# Varying an antibody against a fission yeast NTF2 domain

The surface that this antibody covered ran across several helices, their connecting loops and part of a beta sheet, mixing aromatic side chains with charged ones. It belonged to the NTF2 domain of the putative G3BP-like protein from Schizosaccharomyces pombe.

The target sequence: IGWMFVQEYYTYLNKEPNRLHCFYTKKSTLIHGDEGESISLCHGQQEIHNKILDLDFQNCKVLISNVDSLASSNGGIVIQVLGEMSNKGKLSRKFAQTFFLAEQPNGYFVLNDIFRF

The starting antibody Fv: VH: EVQLVESGGGLVQPGGSLRLSCAASGFTDSSYIMNWVRQAPGKGLEWVGEILVAEVIHTTHYAESVKGRFTISRDDSKNSLYLQMNSLKTEDTAVYYCARLTHLYDPENGRDYTRFPWGQGTTVTVSS VL: DIVMTQTPLSLSVTPGQPASISCKSSQSLLDKRGRNDLNWVLQKPGQSPQRLIYEASIRDSGVPDRFSGSGSGTDFTLKISRVEAEDVGVYYCMQYFFFLTFGQGTKLEIK

Predicted structure:
């Protein structure tokens, strides 16, 4: 499940970043920033959508080094991704991204998302 | 040739339930977002909800007017999507459409472009 | 929700004359790349809706060039340079910037 999700997520990020917010719900939270950066939490789909648009993904290519997944409370799944990301043809940057997938009927949604360079 | 076909409409009493289907054919993408849109008689278009369909992710979102009463789901074995409508009200009387954005590639010009197909619609009448 | 407001709601036009429809959104539809996720949709009598214009100004394949879209941010316009009989129907602006919402529709009739 972890590898499938990661492939789906980064495929969407590459091909349809303007729709990526559809992976999230009104309950979801997101952090995106550099190592050590003091940043505000994005809460809910509108703020998450606005944040993703501000990041301006264009032909963003992701090379994944590791995907770890662990079962968690209430049928949830914790996923940690380590990899490198190249946006707009610029030099790649290493990142870590942690997802928590929560259950809903017929599948999962992203409840929490933490991304740091 | 991409195609969407809605079915399952009919006459139902207030408080009743009905399940609509949206059958898709000719699409090649495995992950997509499908929207349900309705149109009451003599009125404009109103978004009902959406489903993101992928192998792991199945996220749904609904208009406030239908939240808690309507559920969008997928047939696990088919290219069909459902709209389950419960606790129906006379205000839910409408033609129901499914519609989705489709990304395509033009090899002649090396360009990406889109289509936005709509189905023909299926009619739901909620009356005593 | 992003609220879409169309004016006018009804338009009666002599054949061969121009027509113009305005659409305003409650939030900007402009992304960082300078693209507006604003669409124009026509529903002819007895038919399903059909998209005419996307990204505010790009015509779909097969749409006559007498249809043009313009605007940015929150203010958008659809123009028909010379109205023809087959143009009758209801025109909706539709945003897909954040979920899918529609204007009230503009009914175009021939006078």
């Amino acid at each position: 499940i972890g590898w499938m999700f990661v492939q789906e997520y980064y495929t969407y990020l590459n091909k349809e970043p303007n729709r990526l917010h559809c992976f999230y719900t009104k309950k979801s939270t997101l952090i995106h920033g550099d190592e050590g950066e003091s940043i505000s939490l994005c809460h809910g789909q509108q703020e998450i959508h606005n944040k993703i648009l501000d990041l301006d993904f264009q032909n963003c290519k992701v090379l994944i080094s590791n995907v770890d997944s662990l079962a968690s409370s209430n049928g949830g799944i914790v996923i940690q991704v380590l990899g490198e990301m190249s946006n707009k043809g610029k030099l790649s940057r290493k990142f870590a991204q942690t997802f928590f997938l929560a259950e809903q009927p017929n599948g999962y949604f992203v409840l929490n998302d933490i991304f740091r360079f | 040739e991409v195609q969407l076909v809605e079915s399952g409409g009919g006459l139902v009493q207030p408080g009743g339930s009905l399940r609509l289907s949206c059958a898709a054919s000719g699409f090649t993408d495995s992950s997509y977002i499908m929207n349900w849109v309705r149109q009451a008689p003599g009125k404009g278009l109103e978004w009902v909800g959406e489903i993101l369909v992928a192998e792991v992710i199945h996220t749904t979102h609904y208009a406030e007017s239908v939240k808690g009463r309507f559920t969008i789901s997928r047939d696990d074995s088919k290219n069909s999507l459902y709209l389950q409508m419960n606790s129906l009200k006379t205000e839910d009387t409408a033609v129901y459409y499914c519609a989705r954005l489709t990304h395509l590639y033009d090899p002649e010009n090396g360009r990406d472009y889109t289509r936005f197909p709509w189905g023909q619609g299926t009619t739901v009448t909620v009356s005593s | 929700d992003i609220v879409m407001t169309q004016t006018p709601l009804s338009l009666s036009v002599t054949p061969g004359q121009p027509a113009s429809i305005s659409c305003k959104s409650s939030q900007s539809l402009l992304d960082k790349r300078g693209r507006n996720d604003l669409n124009w949709v026509l529903q002819k009598p007895g038919q399903s809706p059909q998209r005419l214009i996307y990204e505010a100004s790009i015509r779909d394949s097969g749409v006559p060039d007498r249809f043009s879209g313009s605007g940015s941010g929150t203010d958008f316009t659809l123009k028909i340079s010379r109205v023809e009989a087959e143009d009758v129907g209801v025109y909706y602006c539709m945003q897909y910037f954040f979920f899918l919402t529609f204007g009230q529709g503009t009914k175009l009739e021939i006078k």

All the structures and interface effects here were computed, not measured. Numbering runs sequentially along each chain and follows no antibody scheme. Each variant was built on the best design so far, the baseline, and compared with it.

## 1. Heavy-chain Leu52Met

We began in CDR-H2, where heavy-chain Leu52 rested against target Tyr12, Cys22 and Phe23. The change to methionine did not appreciably alter predicted affinity, so leucine stayed. Methionine reached the same three residues, apparently as one hydrophobic side chain standing in for another.

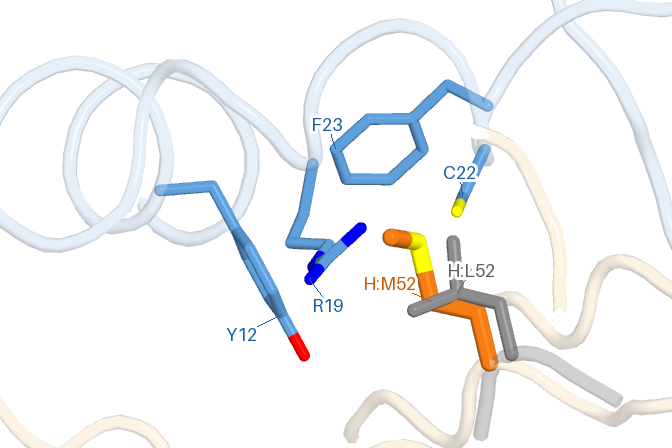
Heavy-chain Leu52Met, with the old side chain gray, the new one orange, and target Tyr12, Arg19, Cys22 and Phe23 blue. Here and below, any dashes link polar atoms that lie close in one sampled model; the description keeps to bonds found in a majority of the models.

## 2. Light-chain Phe97Leu

In CDR-L3, light-chain Phe97 touched target Leu53, and its backbone hydrogen-bonded to His49. With leucine there, predicted binding stayed put, as did the baseline. The Leu53 contact went, but the backbone kept its bond and added one to target Arg19, perhaps in compensation.

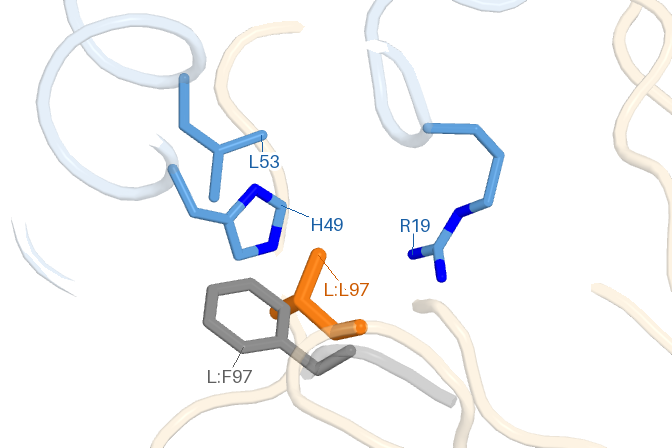
Light-chain Phe97Leu beside target Arg19, His49 and Leu53.

## 3. Heavy-chain Ile57Lys and Thr59Met

Back in CDR-H2, heavy-chain Ile57 sat among target Phe5, Phe23, Tyr108 and Phe109, while heavy-chain Thr59 touched Phe109. Scoring placed this pair of changes below the baseline.

The antibody shifted, with lysine forming a salt bridge to target Glu8 and methionine meeting Cys22 and Phe23. A charge probably suited the aromatic cluster poorly, although neither change was tested alone.

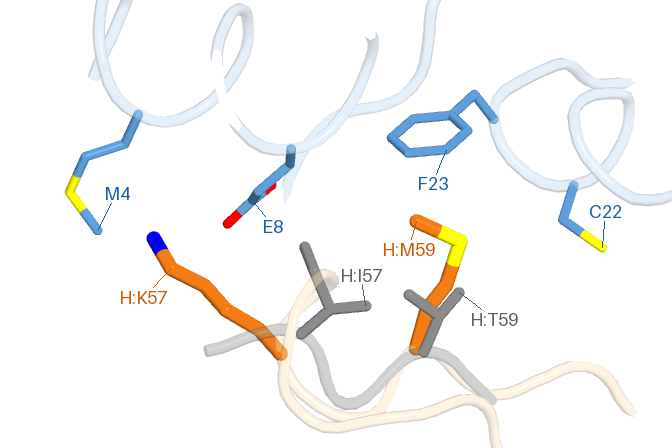
Heavy-chain Ile57Lys and Thr59Met near target Met4, Glu8, Cys22 and Phe23, with the old binder laid onto the new pose.

## 4. Heavy-chain Thr59Leu

Next, heavy-chain Thr59, still touching target Phe109, became leucine. This change increased predicted affinity and gave us a new baseline. Leucine spread across target Phe23, Tyr24, Thr25 and Phe109, suggesting that a larger nonpolar side chain filled this spot more fully.

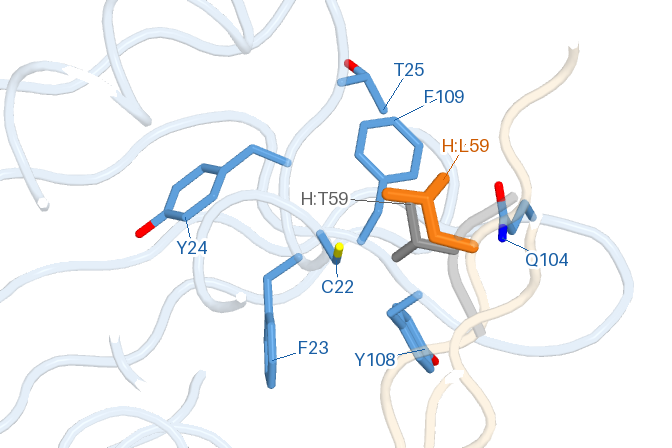
Heavy-chain Thr59Leu among target Phe23, Tyr24, Thr25 and Phe109.

## 5. Heavy-chain His103Ile and light-chain Lys32Asn

Heavy-chain His103, in CDR-H3, hydrogen-bonded to target Glu16, and light-chain Lys32, in CDR-L1, lay against target Asp54 and Asp56. With both changes made, predicted binding went down.

Isoleucine touched Glu16 without a hydrogen bond, while asparagine bonded to target Asp56 and the Leu53 backbone. Leaving an acid beside a nonpolar group may have been costly, but the two effects could not be separated.

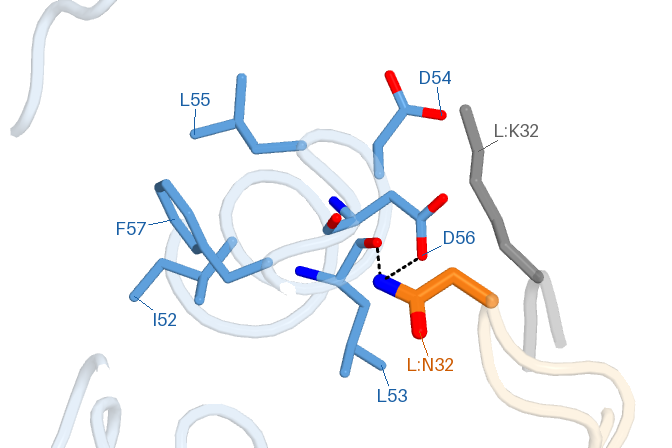
Light-chain Lys32Asn beside target Leu53, Asp54 and Asp56.

## 6. Heavy-chain His58Val and His103Ile

Heavy-chain His58, in CDR-H2, touched target Asn106 and made backbone bonds to Gln104 and Tyr108. It became valine, and isoleucine again replaced the histidine facing target Glu16. Scoring placed the variant probably below the baseline.

Valine preserved its predecessor's contacts, whereas the Glu16 hydrogen bond disappeared again, a possible but unproven cause.

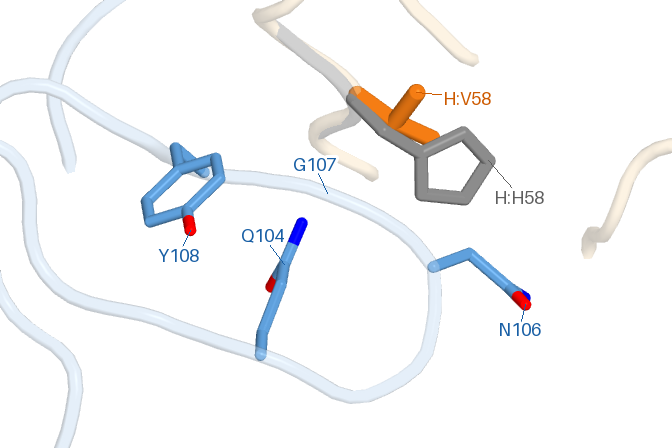
Heavy-chain His58Val alongside target Gln104, Asn106 and Tyr108.

## 7. Heavy-chain Val56Ile and Leu59Thr

Heavy-chain Val56, in CDR-H2, nestled against target Ile1, Met4, Phe5 and Tyr108, with backbone bonds to Glu8 and Tyr108. Heavy-chain Leu59 covered the patch around target Phe23. Together, the changes decreased predicted affinity.

Isoleucine retained only Ile1 and Met4, and threonine took over the backbone pairing with Tyr108. Extra bulk may have displaced the loop, though giving up the leucine could also account for the decline.

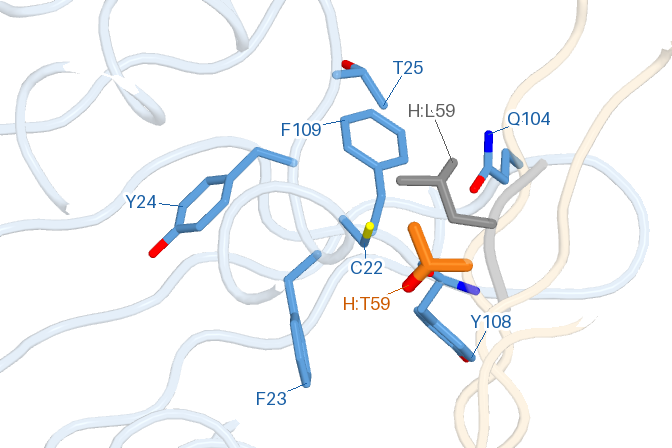
Heavy-chain Leu59Thr near target Phe23, Tyr108 and Phe109.

## 8. Heavy-chain Glu55Arg and light-chain Phe99Val

Heavy-chain Glu55, in CDR-H2, bonded through its backbone to target Glu8, and light-chain Phe99, in CDR-L3, touched target His21 and Gln45. When both were replaced, predicted binding held steady, and neither change was kept.

Arginine preserved the backbone bond and reached target Met4, while valine found no lasting partner. Either these side chains mattered little, or their effects cancelled.

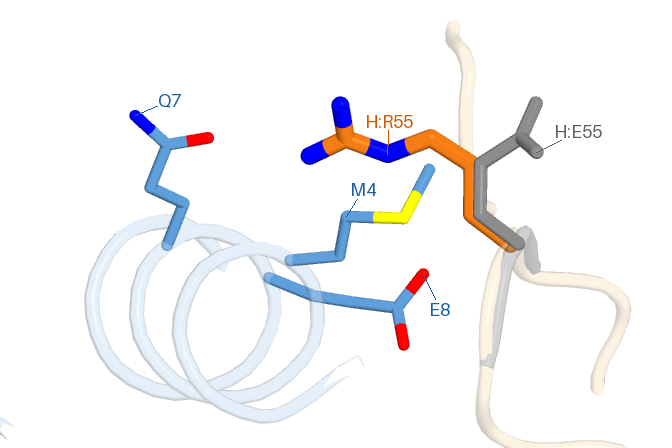
Heavy-chain Glu55Arg beside target Met4, Gln7 and Glu8.

## 9. Light-chain Lys32Arg

Light-chain Lys32 touched target Asp54 and Asp56 and bonded to the Asp54 backbone. Scoring put arginine level with the baseline, so lysine remained. Arginine lost Asp56 but kept the positive charge and both interactions with Asp54, which may have been enough.

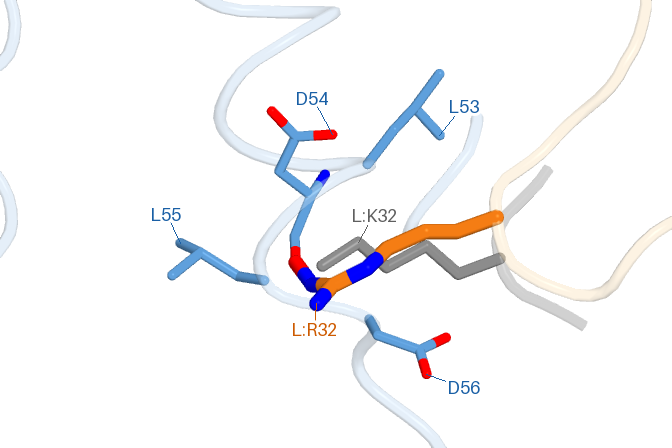
Light-chain Lys32Arg beside target Asp54 and Asp56.

## 10. Heavy-chain His103Tyr and light-chain Phe98Tyr

Tyrosine replaced both heavy-chain His103, the partner of target Glu16, and light-chain Phe98, a CDR-L3 ring lying on target His21, Gln45, Gln46 and His49. The changes lowered predicted affinity.

The heavy-chain tyrosine touched target Glu16 and Arg19 without hydrogen-bonding. The light-chain one bonded to target Asn50 but left His21 and Gln45. A new hydroxyl bond seemingly did not repay these losses, and either site could have been responsible.

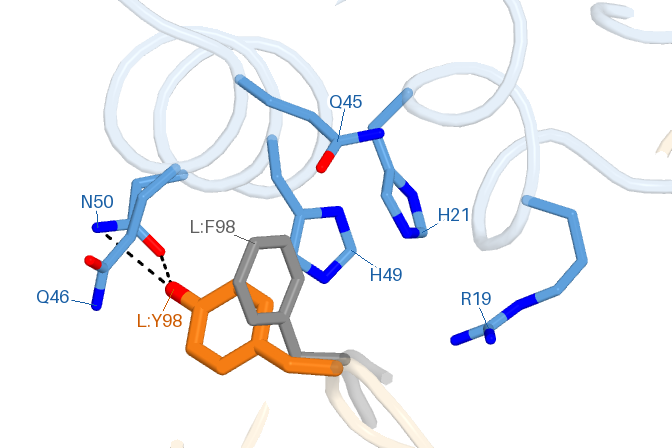
Light-chain Phe98Tyr among target His21, Gln45, Gln46, His49 and Asn50.

## 11. Light-chain Arg33Asn and Phe97Ser

Light-chain Arg33, in CDR-L1, leaned on target Gln58, and light-chain Phe97 on target Leu53. With these two changes, modelled binding fell.

Asparagine only grazed Gln58. Serine kept the backbone bond to target His49 but lost Leu53 and a backbone bond to Arg19. Since leucine had been tolerated there, some nonpolar bulk may have mattered, although serine was not tested alone.

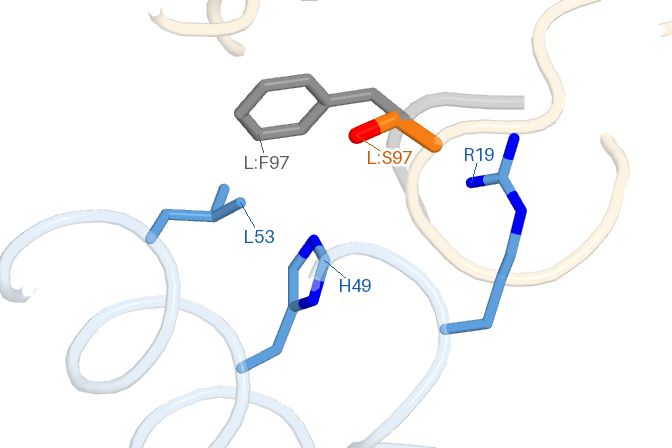
Light-chain Phe97Ser near target Arg19, His49 and Leu53.

## 12. Heavy-chain Ser31Glu and light-chain Arg33Thr

Heavy-chain Ser31, in CDR-H1, touched target Tyr12, while light-chain Arg33 still met target Gln58. The variant scored level with the baseline and was set aside.

Glutamate came close to the like charge of target Glu8, and threonine merely brushed Asp56 and Gln58. A new salt bridge from heavy-chain Glu50 to target Arg19 may have offset any repulsion.

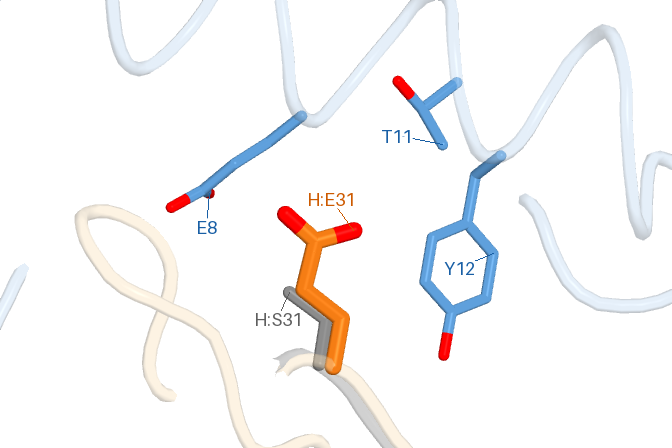
Heavy-chain Ser31Glu near target Glu8, Thr11 and Tyr12.

## 13. Heavy-chain His103Asp and light-chain Arg33Ala

Here the histidine bonded to target Glu16 became aspartate, and the arginine on target Gln58 became alanine. The changes left predicted affinity about the same, and the baseline stood.

Both new side chains made only faint contact. So the Glu16 hydrogen bond looked dispensable, and its loss alone could hardly explain the earlier isoleucine and tyrosine variants.

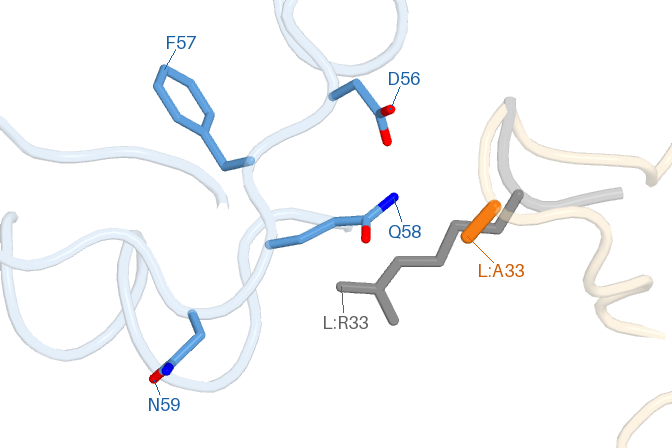
Light-chain Arg33Ala beside target Asp56 and Gln58.

## 14. Heavy-chain Leu59Thr and light-chain Tyr96Asp

Heavy-chain Leu59 covered target Phe23, Tyr24, Thr25 and Phe109. Light-chain Tyr96, in CDR-L3, lay against target Arg19 and bonded to it through the backbone. With both changes, predicted binding went up sharply, and this became the baseline.

Aspartate kept the backbone bond and added a salt bridge to Arg19, while threonine bonded to the target Cys22 backbone. Because threonine was the original residue, this variant differed from the start only by light-chain Tyr96Asp. That isolated the aspartate's benefit over the start, most likely from charge pairing.

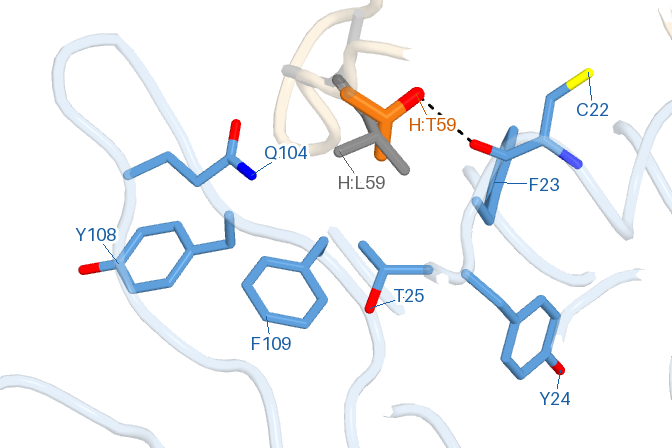
Heavy-chain Leu59Thr beside target Cys22, Phe23 and Phe109.

## 15. Heavy-chain His58Val and Asp112Tyr

Heavy-chain His58 now touched target Asn106 and Gly107 and paired backbones with Tyr108. Heavy-chain Asp112, in CDR-H3, had no consistent target partner. Scoring placed the variant far below the baseline.

Valine kept the histidine's contacts and tyrosine just skimmed target Lys15, so the local contacts did not explain so large a drop. The aspartate may have helped to shape its own loop.

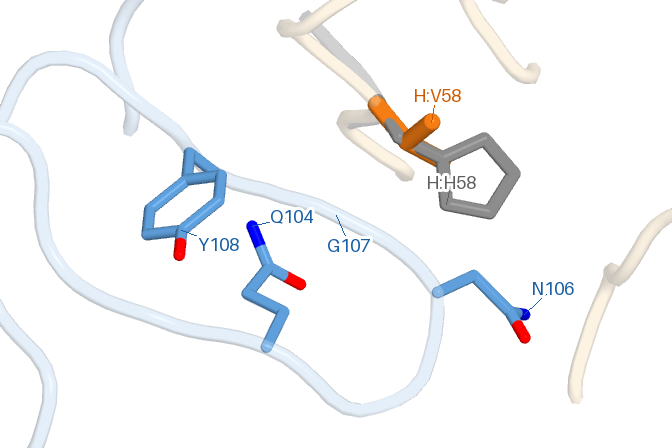
Heavy-chain His58Val alongside target Asn106, Gly107 and Tyr108.

## 16. Light-chain Arg33Lys

In this baseline, light-chain Arg33 rested on target Pro17. The change to lysine probably decreased predicted affinity. Lysine made no stable contact, and heavy-chain Val56 lost its backbone pairing with target Tyr108. As smaller replacements had been tolerated in pairs, any cost may have been indirect.

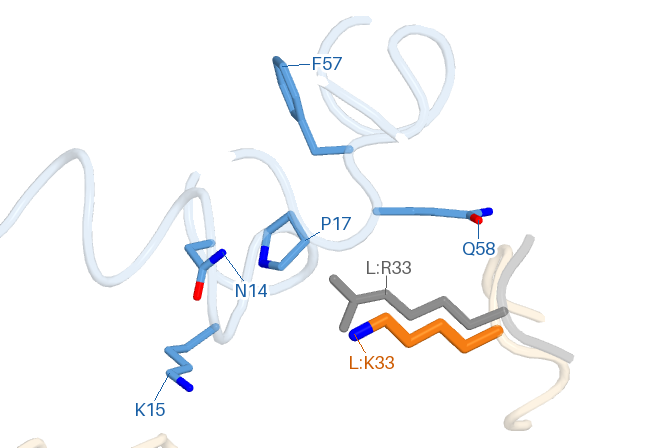
Light-chain Arg33Lys near target Lys15, Pro17 and Gln58.

## 17. Heavy-chain Leu52Phe and light-chain Lys32Asn

Heavy-chain Leu52 now touched target Cys22 and Phe23, while light-chain Lys32 met target Asp56 and the Asp54 backbone. When both were changed, predicted binding rose, and the pair was carried forward.

Phenylalanine added target Tyr12, and asparagine hydrogen-bonded to Asp56, the Phe57 backbone and, through its own backbone, Gln58. Aromatic packing, the polar network or both could have helped. The same asparagine had been part of a losing pair in variant 5, so neither change could claim the credit.

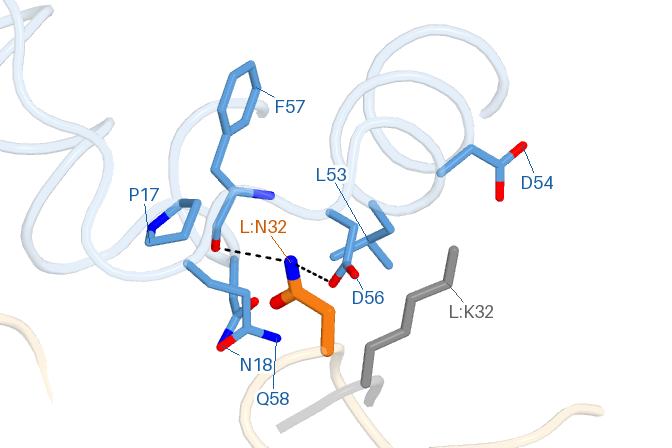
Light-chain Lys32Asn beside target Asp56, Phe57 and Gln58.

## 18. Heavy-chain Arg111Glu and light-chain Arg33Ser

Heavy-chain Arg111, in CDR-H3, formed a salt bridge with target Glu16, and light-chain Arg33 engaged target Pro17 and the Lys15 backbone. Scoring put the variant level with the baseline, which was retained.

Neither new residue held on to the target, but heavy-chain His103 picked up a hydrogen bond to Glu16, possibly making up the difference.

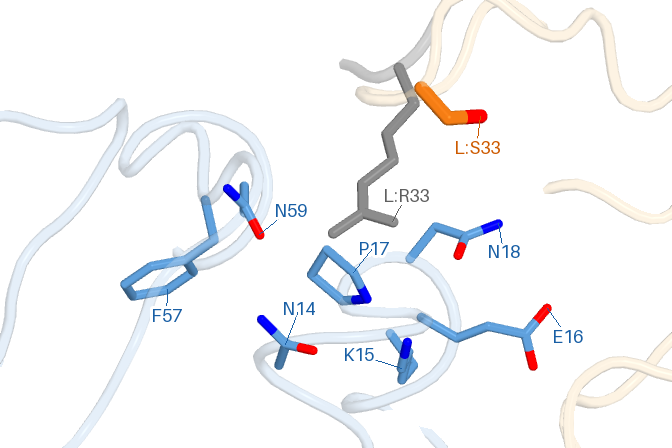
Light-chain Arg33Ser near target Lys15, Glu16 and Pro17.

## What the predictions favored

The best design was variant 17, predicted to bind far better than the start. It carried heavy-chain Leu52Phe with light-chain Lys32Asn and Tyr96Asp.

Its sequence: VH: EVQLVESGGGLVQPGGSLRLSCAASGFTDSSYIMNWVRQAPGKGLEWVGEIFVAEVIHTTHYAESVKGRFTISRDDSKNSLYLQMNSLKTEDTAVYYCARLTHLYDPENGRDYTRFPWGQGTTVTVSS VL: DIVMTQTPLSLSVTPGQPASISCKSSQSLLDNRGRNDLNWVLQKPGQSPQRLIYEASIRDSGVPDRFSGSGSGTDFTLKISRVEAEDVGVYYCMQDFFFLTFGQGTKLEIK

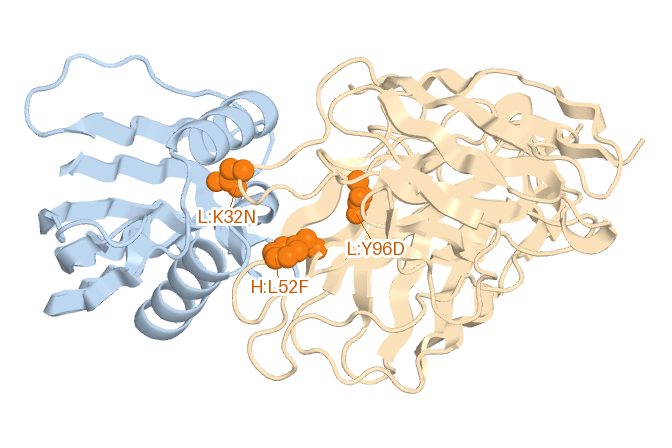
The final complex, with the target pale blue, the binder pale orange and the side chains that differ from the start as orange spheres.

So what did this target want? Most clearly, the predictions favored an aspartate at light-chain position 96, facing target Arg19. They also favored a hydrophobic CDR-H2 against the target's aromatic residues, with heavy-chain Val56, Ile57 and a sizeable nonpolar side chain at 52, and with the backbone at 56 and 58 paired to target Tyr108. Leucine helped at heavy-chain position 59, but was never tried alongside the aspartate.

On the light chain, the best design kept phenylalanines at 97 and 98 against the helix bearing target His49, and placed a hydrogen-bonding side chain at 32 beside target Asp56. Light-chain position 33 appeared more forgiving.

The predictions argued against charge at heavy-chain position 57, extra bulk at 56, and isoleucine or tyrosine at 103, as well as light-chain Phe97Ser and Phe98Tyr. All of those cautions came from paired changes, as did the strongest one, against combining heavy-chain His58Val with Asp112Tyr.